# Side-chain substitutions in a nanobody against a PRC-barrel protein

The target was a PRC-barrel domain-containing protein from Hymenobacter gummosus, possibly a single domain of it.

Target sequence: MIFLLCLALCSCSSYKYGEVESEYVLEGDATDVLPTVERWLKGYRGKIESVSEDEIKANIAIDNGSVGYLCDVTIQIDNGKVNIKTGVKDIVMPHNLVITDEEAVIKSTKIEVMKLIHEPLLSKINQK

The binder was a 123-residue nanobody (VHH), numbered sequentially rather than by an antibody scheme.

Starting sequence: QVQLQESGGGLVQAGGSLRLSCTTSGLISSIMTLSWFRQAPGEEREFVGAINRDTGRTDYADSVKGRFTISRDNAKNTFYLQMNSLKTEDTAVYYCAALVLRQGDGLDLEPYWGQGTQVTVSS

Computed backbone of the complex, before any changes:
Amino acid sequence: MIFLLCLALCSCSSYKYGEVESEYVLEGDATDVLPTVERWLKGYRGKIESVSEDEIKANIAIDNGSVGYLCDVTIQIDNGKVNIKTGVKDIVMPHNLVITDEEAVIKSTKIEVMKLIHEPLLSKINQK
Amino acid sequence: QVQLQESGGGLVQAGGSLRLSCTTSGLISSIMTLSWFRQAPGEEREFVGAINRDTGRTDYADSVKGRFTISRDNAKNTFYLQMNSLKTEDTAVYYCAALVLRQGDGLDLEPYWGQGTQVTVSS
């Protein structure tokens, strides 16, 4: 029991390259939100891991032109709110750069995740 | 597998222009990003610029911004680096590189490199 809890905390619960969370309060009916999100996520390179009545999980790859990011995305609807959570599993560059400022890398990664995933997705949810 | 081959290098006078090509083959649909790097003798490889395959968005190093342009010809599976207003400092071996997305048990991004082409800018 204790050994398994330690492994879960050390191996699965944190993203060393950053994690971004956004929350949006829906005005009106949430019926079409997850189907819309599912269609939008299929436009990324990657795969949808699971779809349920109130949750979508996906693994996607994004990039900003020079740096690639492997991401786990979870979208949930709860009590009229949409929650978007993206953890960055890995960062890939075309050459082997040594990362010497981890805080700066995490900060820039969070900015890119907001621009490339969260902002477009929230914009899509707001379309009529 | 993805193969990259550069061409178009050569000798040019300062102030001149040159266009490099990067021809892609193999699993080219797996390419997410095409990048250009350069390396002068005894130096580390330096980022020059990149283009996202899906969006066409480009990004450039400050040292080349406004002088260099990356473009793509889908019919020829070829990416270009147009170099204008060349300076002696631009002398280097130029490499194209690709970030390739592979799917197996999970997603995996891997870089691939071309062999390089020499650019020499004389004063």

The site on the target comprised strand residues G46, K47, N59 to D63, G68 to L70 and V92, loop residues R45, N64 to S66 and M93 to H95, and the helix residue E112.

Every structure and binding outcome here was computed, and none was measured. Each trial altered the template, meaning the best design so far. The first template was the starting nanobody, which could not be placed reliably on the target.

## Trial 1. L109Q

L109Q, in CDR3, was predicted to make the nanobody bind worse. It replaced a hydrophobic side chain with a polar amide, but neither version had a reliable pose, so contacts could not explain the loss. The template was kept.

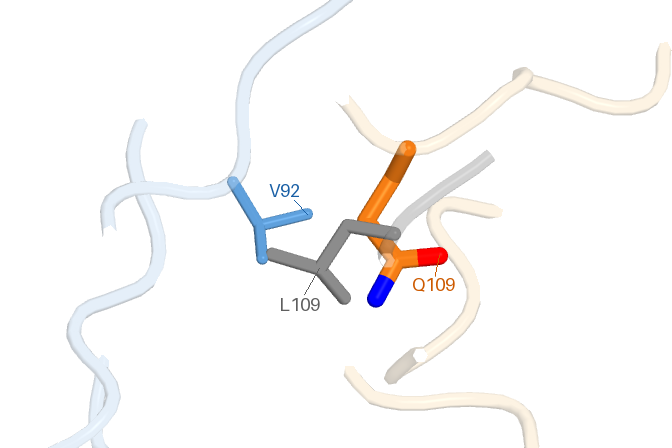
L109Q near target V92, with the old binder laid onto the new pose; the old side chain is gray, the new one orange and target residues blue. Each close-up shows one of several predicted models, with close polar atoms joined by dashes; only those that persist from model to model count as bonds in the text.

## Trial 2. I51V

I51V, in CDR2, was classed as roughly neutral for predicted affinity. Valine is one carbon smaller than isoleucine, and it made no consistent contact with the target. The substitution was not retained.

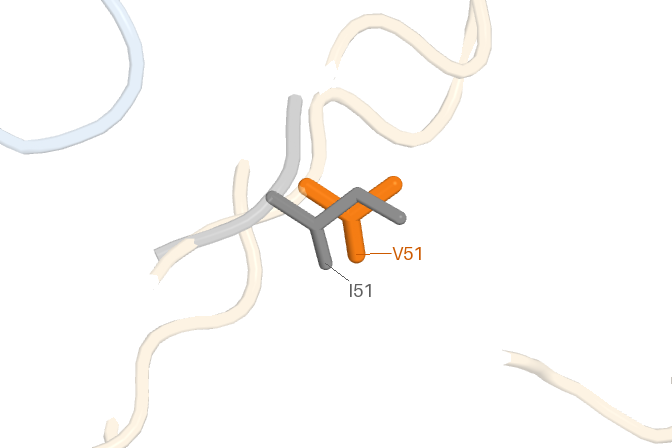
I51V, with no target residue close enough to be drawn.

## Trial 3. D59R+L101F

The sequence containing D59R+L101F bound far more tightly in the model, and a defined pose emerged. In CDR2, R59 lay against target N64 and hydrogen-bonded to its backbone. In CDR3, F101 packed against target R45 and A61.

Arginine offers a long reach and hydrogen-bond donors that aspartate lacks, while phenylalanine supplies a broad, flat surface. Either could have helped, and this trial could not divide the credit. The double variant became the template.

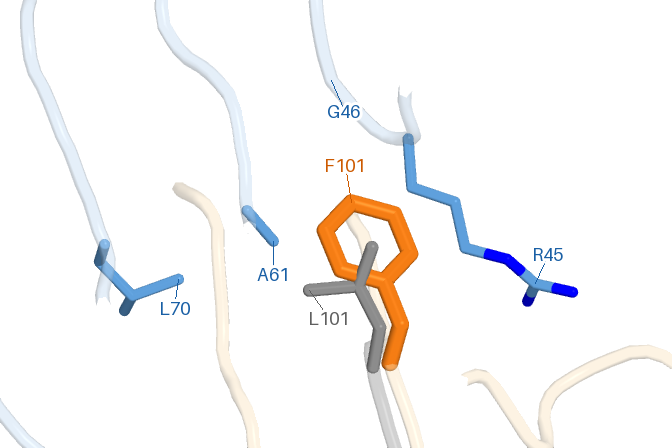
L101F with target R45, G46, A61 and L70.

## Trial 4. L99V

L99V, in CDR3, was predicted to make binding far worse. Leucine had packed against target P94, whereas valine only grazed target S66 and G68. The backbone hydrogen bond from binder S30 to target R45 also disappeared. The shorter, β-branched side chain probably could not fill the same space, and L99 stayed.

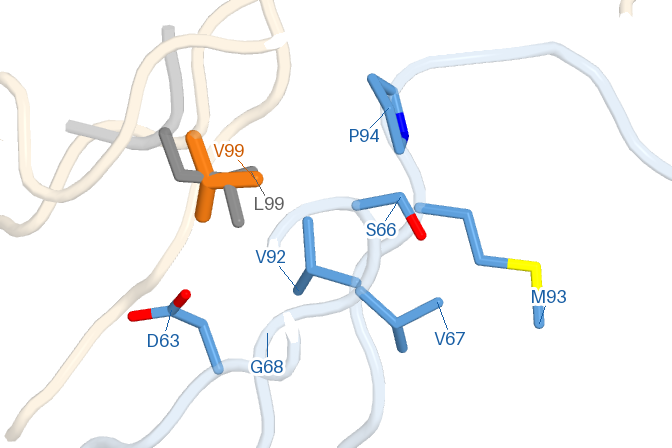
L99V among target D63, S66, G68, V92 and P94.

## Trial 5. S29G

S29G, in CDR1, left predicted affinity about the same. Serine and glycine both hydrogen-bonded to target R45 through their backbone, which suggested that the serine side chain was dispensable. The template was unchanged.

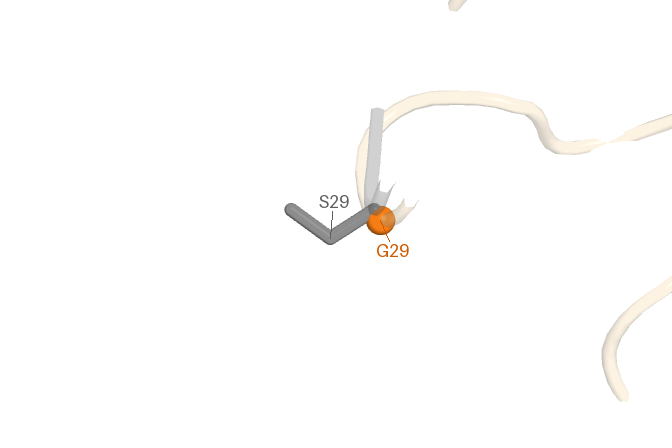
S29G, shown without target residues because none is near enough.

## Trial 6. D54N

The sequence containing D54N, in CDR2, was predicted to bind far more loosely. D54 had formed a salt bridge with target R45, and with asparagine the nanobody no longer had a reliable pose. The two side chains are similar in size, but asparagine is uncharged, so the charge pairing was probably an anchor of the complex. D54 was kept.

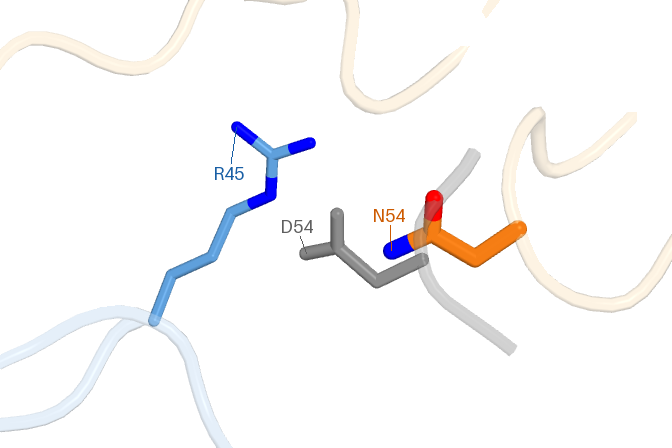
D54N beside target R45.

## Trial 7. F101L

Restoring leucine in CDR3 with F101L made the nanobody bind worse in the model. Leucine still met target R45 and A61, but binder S30 lost its backbone hydrogen bond to target R45, and binder L109 lost its packing on target A61.

This reversal isolated a contribution from F101 to the earlier double substitution. The ring may have helped to seat other parts of the binder, and it was retained.

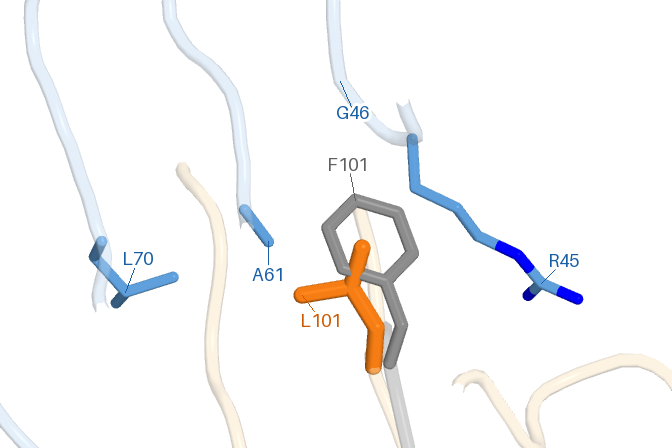
F101L with target R45, G46, A61 and L70.

## Trial 8. S30Q

S30Q, in CDR1, was classed as about neutral in the prediction. Serine had made a backbone hydrogen bond to target R45, which glutamine only brushed. That bond therefore seemed inessential, and its loss was unlikely by itself to explain the results for L99V and F101L. The template stood.

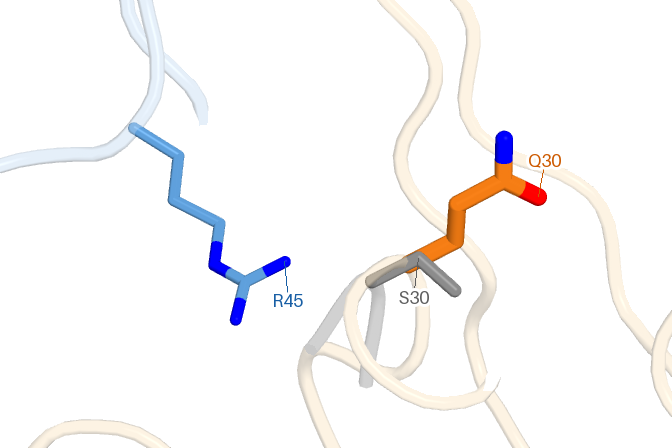
S30Q beside target R45.

## Trial 9. L107I

The sequence containing L107I, in CDR3, was predicted to bind more tightly. Leucine had packed against target G46, N59 and I60. Isoleucine kept N59 and I60 but exchanged G46 for L70, while binder S35 lost a hydrogen bond to the backbone of target G65.

These isomers differ in where they branch, so the gain probably came from shape, with isoleucine fitting against the hydrophobic target L70. L107I joined the template.

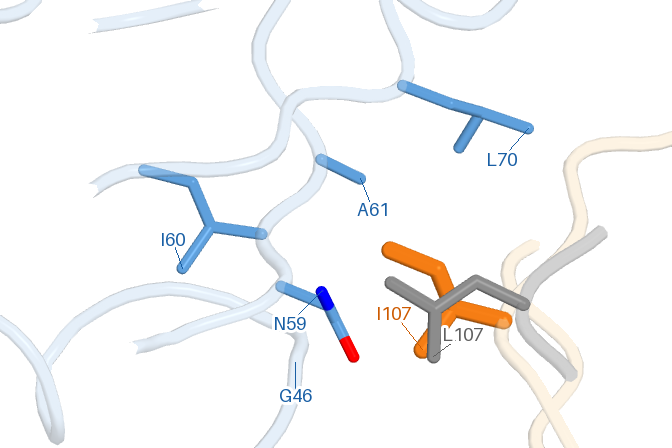
L107I with target G46, N59, I60, A61 and L70.

## Trial 10. N52Q

N52Q, in CDR2, was predicted to make binding worse. Asparagine had hydrogen-bonded to target D63, whereas the longer glutamine bonded to that residue's backbone. Elsewhere, binder M32 gained packing on target I62, binder T33 gained packing on target G65, and binder S35 recovered its bond to G65.

The extra methylene may have placed the amide less favorably, although the contacts did not clearly account for the loss. N52 stayed.

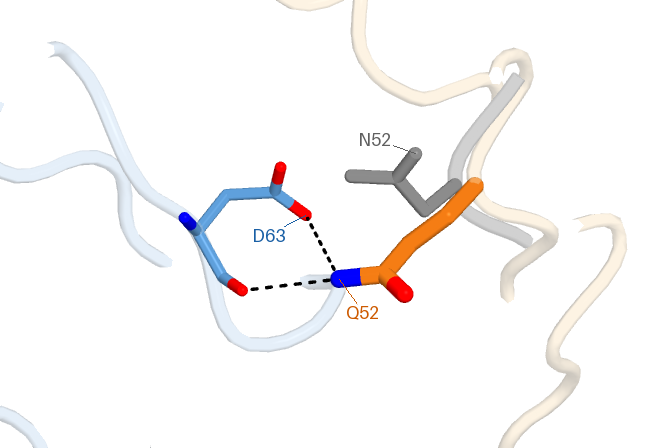
N52Q beside target D63.

## Trial 11. F101L

In the template now carrying I107, F101L was classed as strongly affinity-reducing in the model. Phenylalanine had covered target R45, G46 and A61, but leucine reached only R45. Binder I107 picked up G46 and A61, and binder S35 regained its bond to target G65, without making up the loss.

Leucine had now fared worse in both backgrounds, suggesting that this flat patch of small residues suited a broad ring. F101 remained.

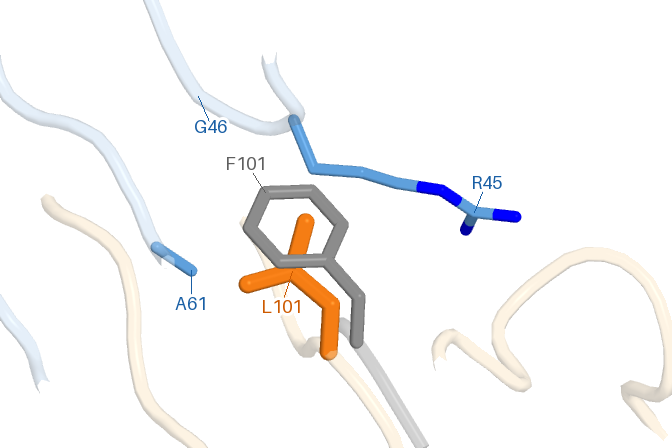
F101L with target R45, G46 and A61.

## Trial 12. P111F

The sequence containing P111F, in CDR3, bound more tightly in the prediction. Proline had packed against target V92 and P94, and phenylalanine extended that coverage to S66 and M93. Binder M32 also gained packing on target I62, binder L99 met target D63, and binder S35 bonded to the backbone of target G65.

The larger ring apparently spanned the space between two target loops, burying nonpolar surface around V92 to P94. P111F was carried forward.

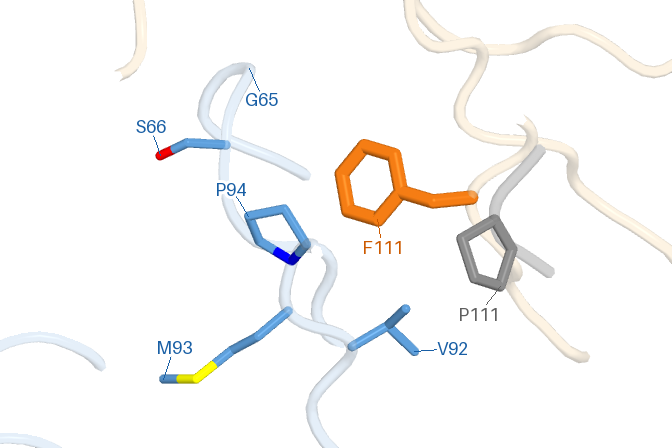
P111F with target G65, S66, V92, M93 and P94.

## Trial 13. F111L

F111L was predicted to make the nanobody bind worse. Leucine held on to target P94 but gave up S66, V92 and M93. New packing of binder L99 on target V92 and of binder L109 on target Y69 did not compensate. Hydrophobicity alone seemed insufficient without the ring's breadth, and F111 was kept.

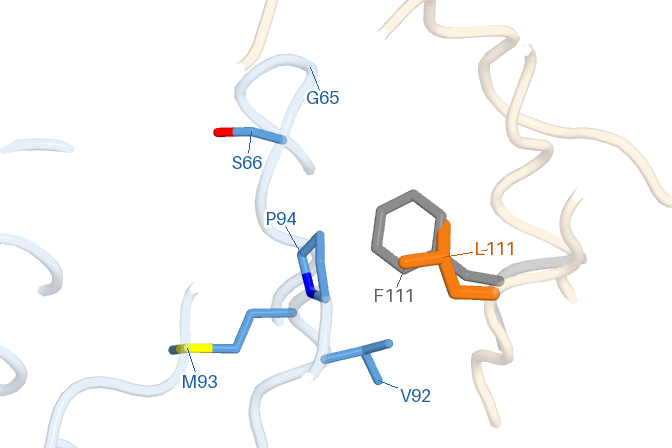
F111L with target G65, S66, V92, M93 and P94.

## Trial 14. R59I+D108V

R59I+D108V was classed as reducing predicted affinity. In CDR2, R59 had packed against target N64 and by now formed a salt bridge with target E112, whereas isoleucine merely grazed N64. In CDR3, D108 had lightly touched target L70, and valine found no lasting contact.

Binder D105 also lost its backbone hydrogen bond to target K47, and binder I107 left target N59 and I60, although binder L109 gained target Y69. Either the missing salt bridge or a disturbed CDR3 could have been responsible. Neither substitution was retained.

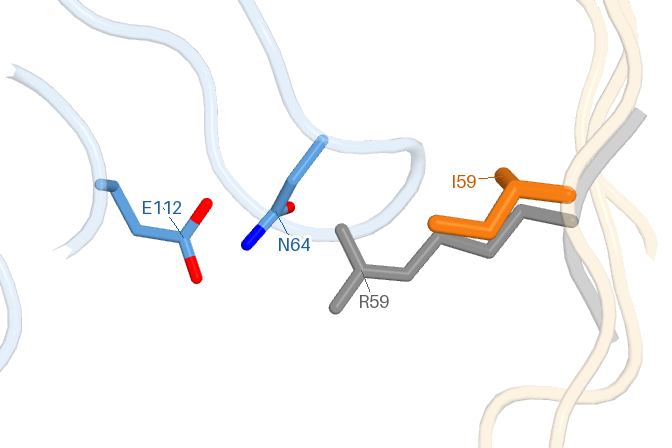
R59I with target N64 and E112.

## Trial 15. S29G+F111Y

The sequence containing S29G+F111Y was predicted to bind about as tightly as the template. G29 preserved the backbone hydrogen bond to target R45. Y111 still packed against target S66, M93 and P94, losing V92 but adding a hydrogen bond to the S66 backbone. The template did not change.

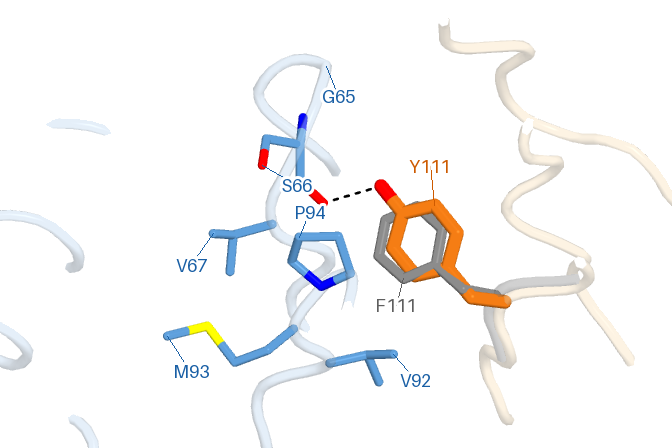
F111Y with target G65, S66, V67, V92, M93 and P94.

## Trial 16. F111Y

F111Y alone made no appreciable difference to predicted binding. Tyrosine again hydrogen-bonded to the backbone of target S66 and packed against M93 and P94. Its packing on target S66 and V92 was lost, as was that of binder framework residue F37 on S66.

The new bond may have offset the lost packing, and the ring appeared to matter more than its hydroxyl. F111 stayed.

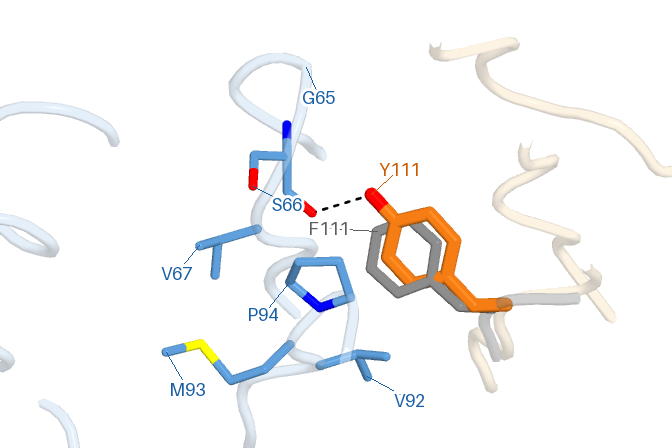
F111Y as a single substitution, with target G65, S66, V67, V92, M93 and P94.

## The final design

The best design, from trial 12, carried D59R+L101F+L107I+P111F. It was predicted to bind far better than the starting nanobody, and its interface was modelled with confidence.

Final sequence: QVQLQESGGGLVQAGGSLRLSCTTSGLISSIMTLSWFRQAPGEEREFVGAINRDTGRTRYADSVKGRFTISRDNAKNTFYLQMNSLKTEDTAVYYCAALVFRQGDGIDLEFYWGQGTQVTVSS

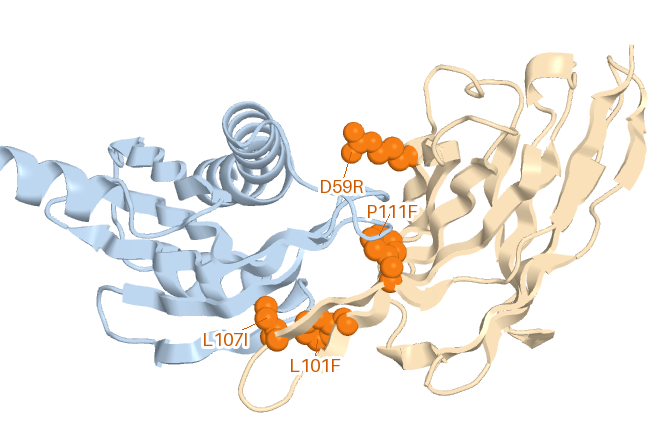
The final complex, with the target pale blue, the binder pale orange and side chains that differ from the start as orange spheres.

## What the target wants from a binder

The predictions favored hydrophobic CDR3 side chains of particular shapes. These were phenylalanine at 101 over target R45, G46 and A61, isoleucine at 107 against target N59, I60 and L70, and phenylalanine or tyrosine at 111 beside target M93 and P94. Leucine was preferred to valine at 99 and, before a pose was established, to glutamine at 109. In the final model, binder L109 lay on target A61, G68, L70 and V92.

In CDR2, the predictions favored a negative charge at 54 opposite target R45, and asparagine over glutamine at 52. Arginine at 59 complemented target N64 and E112, although it was never changed alone. Binder M32 and framework residues F37, F47 and W113 added packing but were not varied, while positions 29 and 30 tolerated the substitutions tried.

The changes to avoid, by these predictions, were neutralizing binder D54, shortening L99, lengthening N52 and replacing the ring at 101 or 111 with leucine.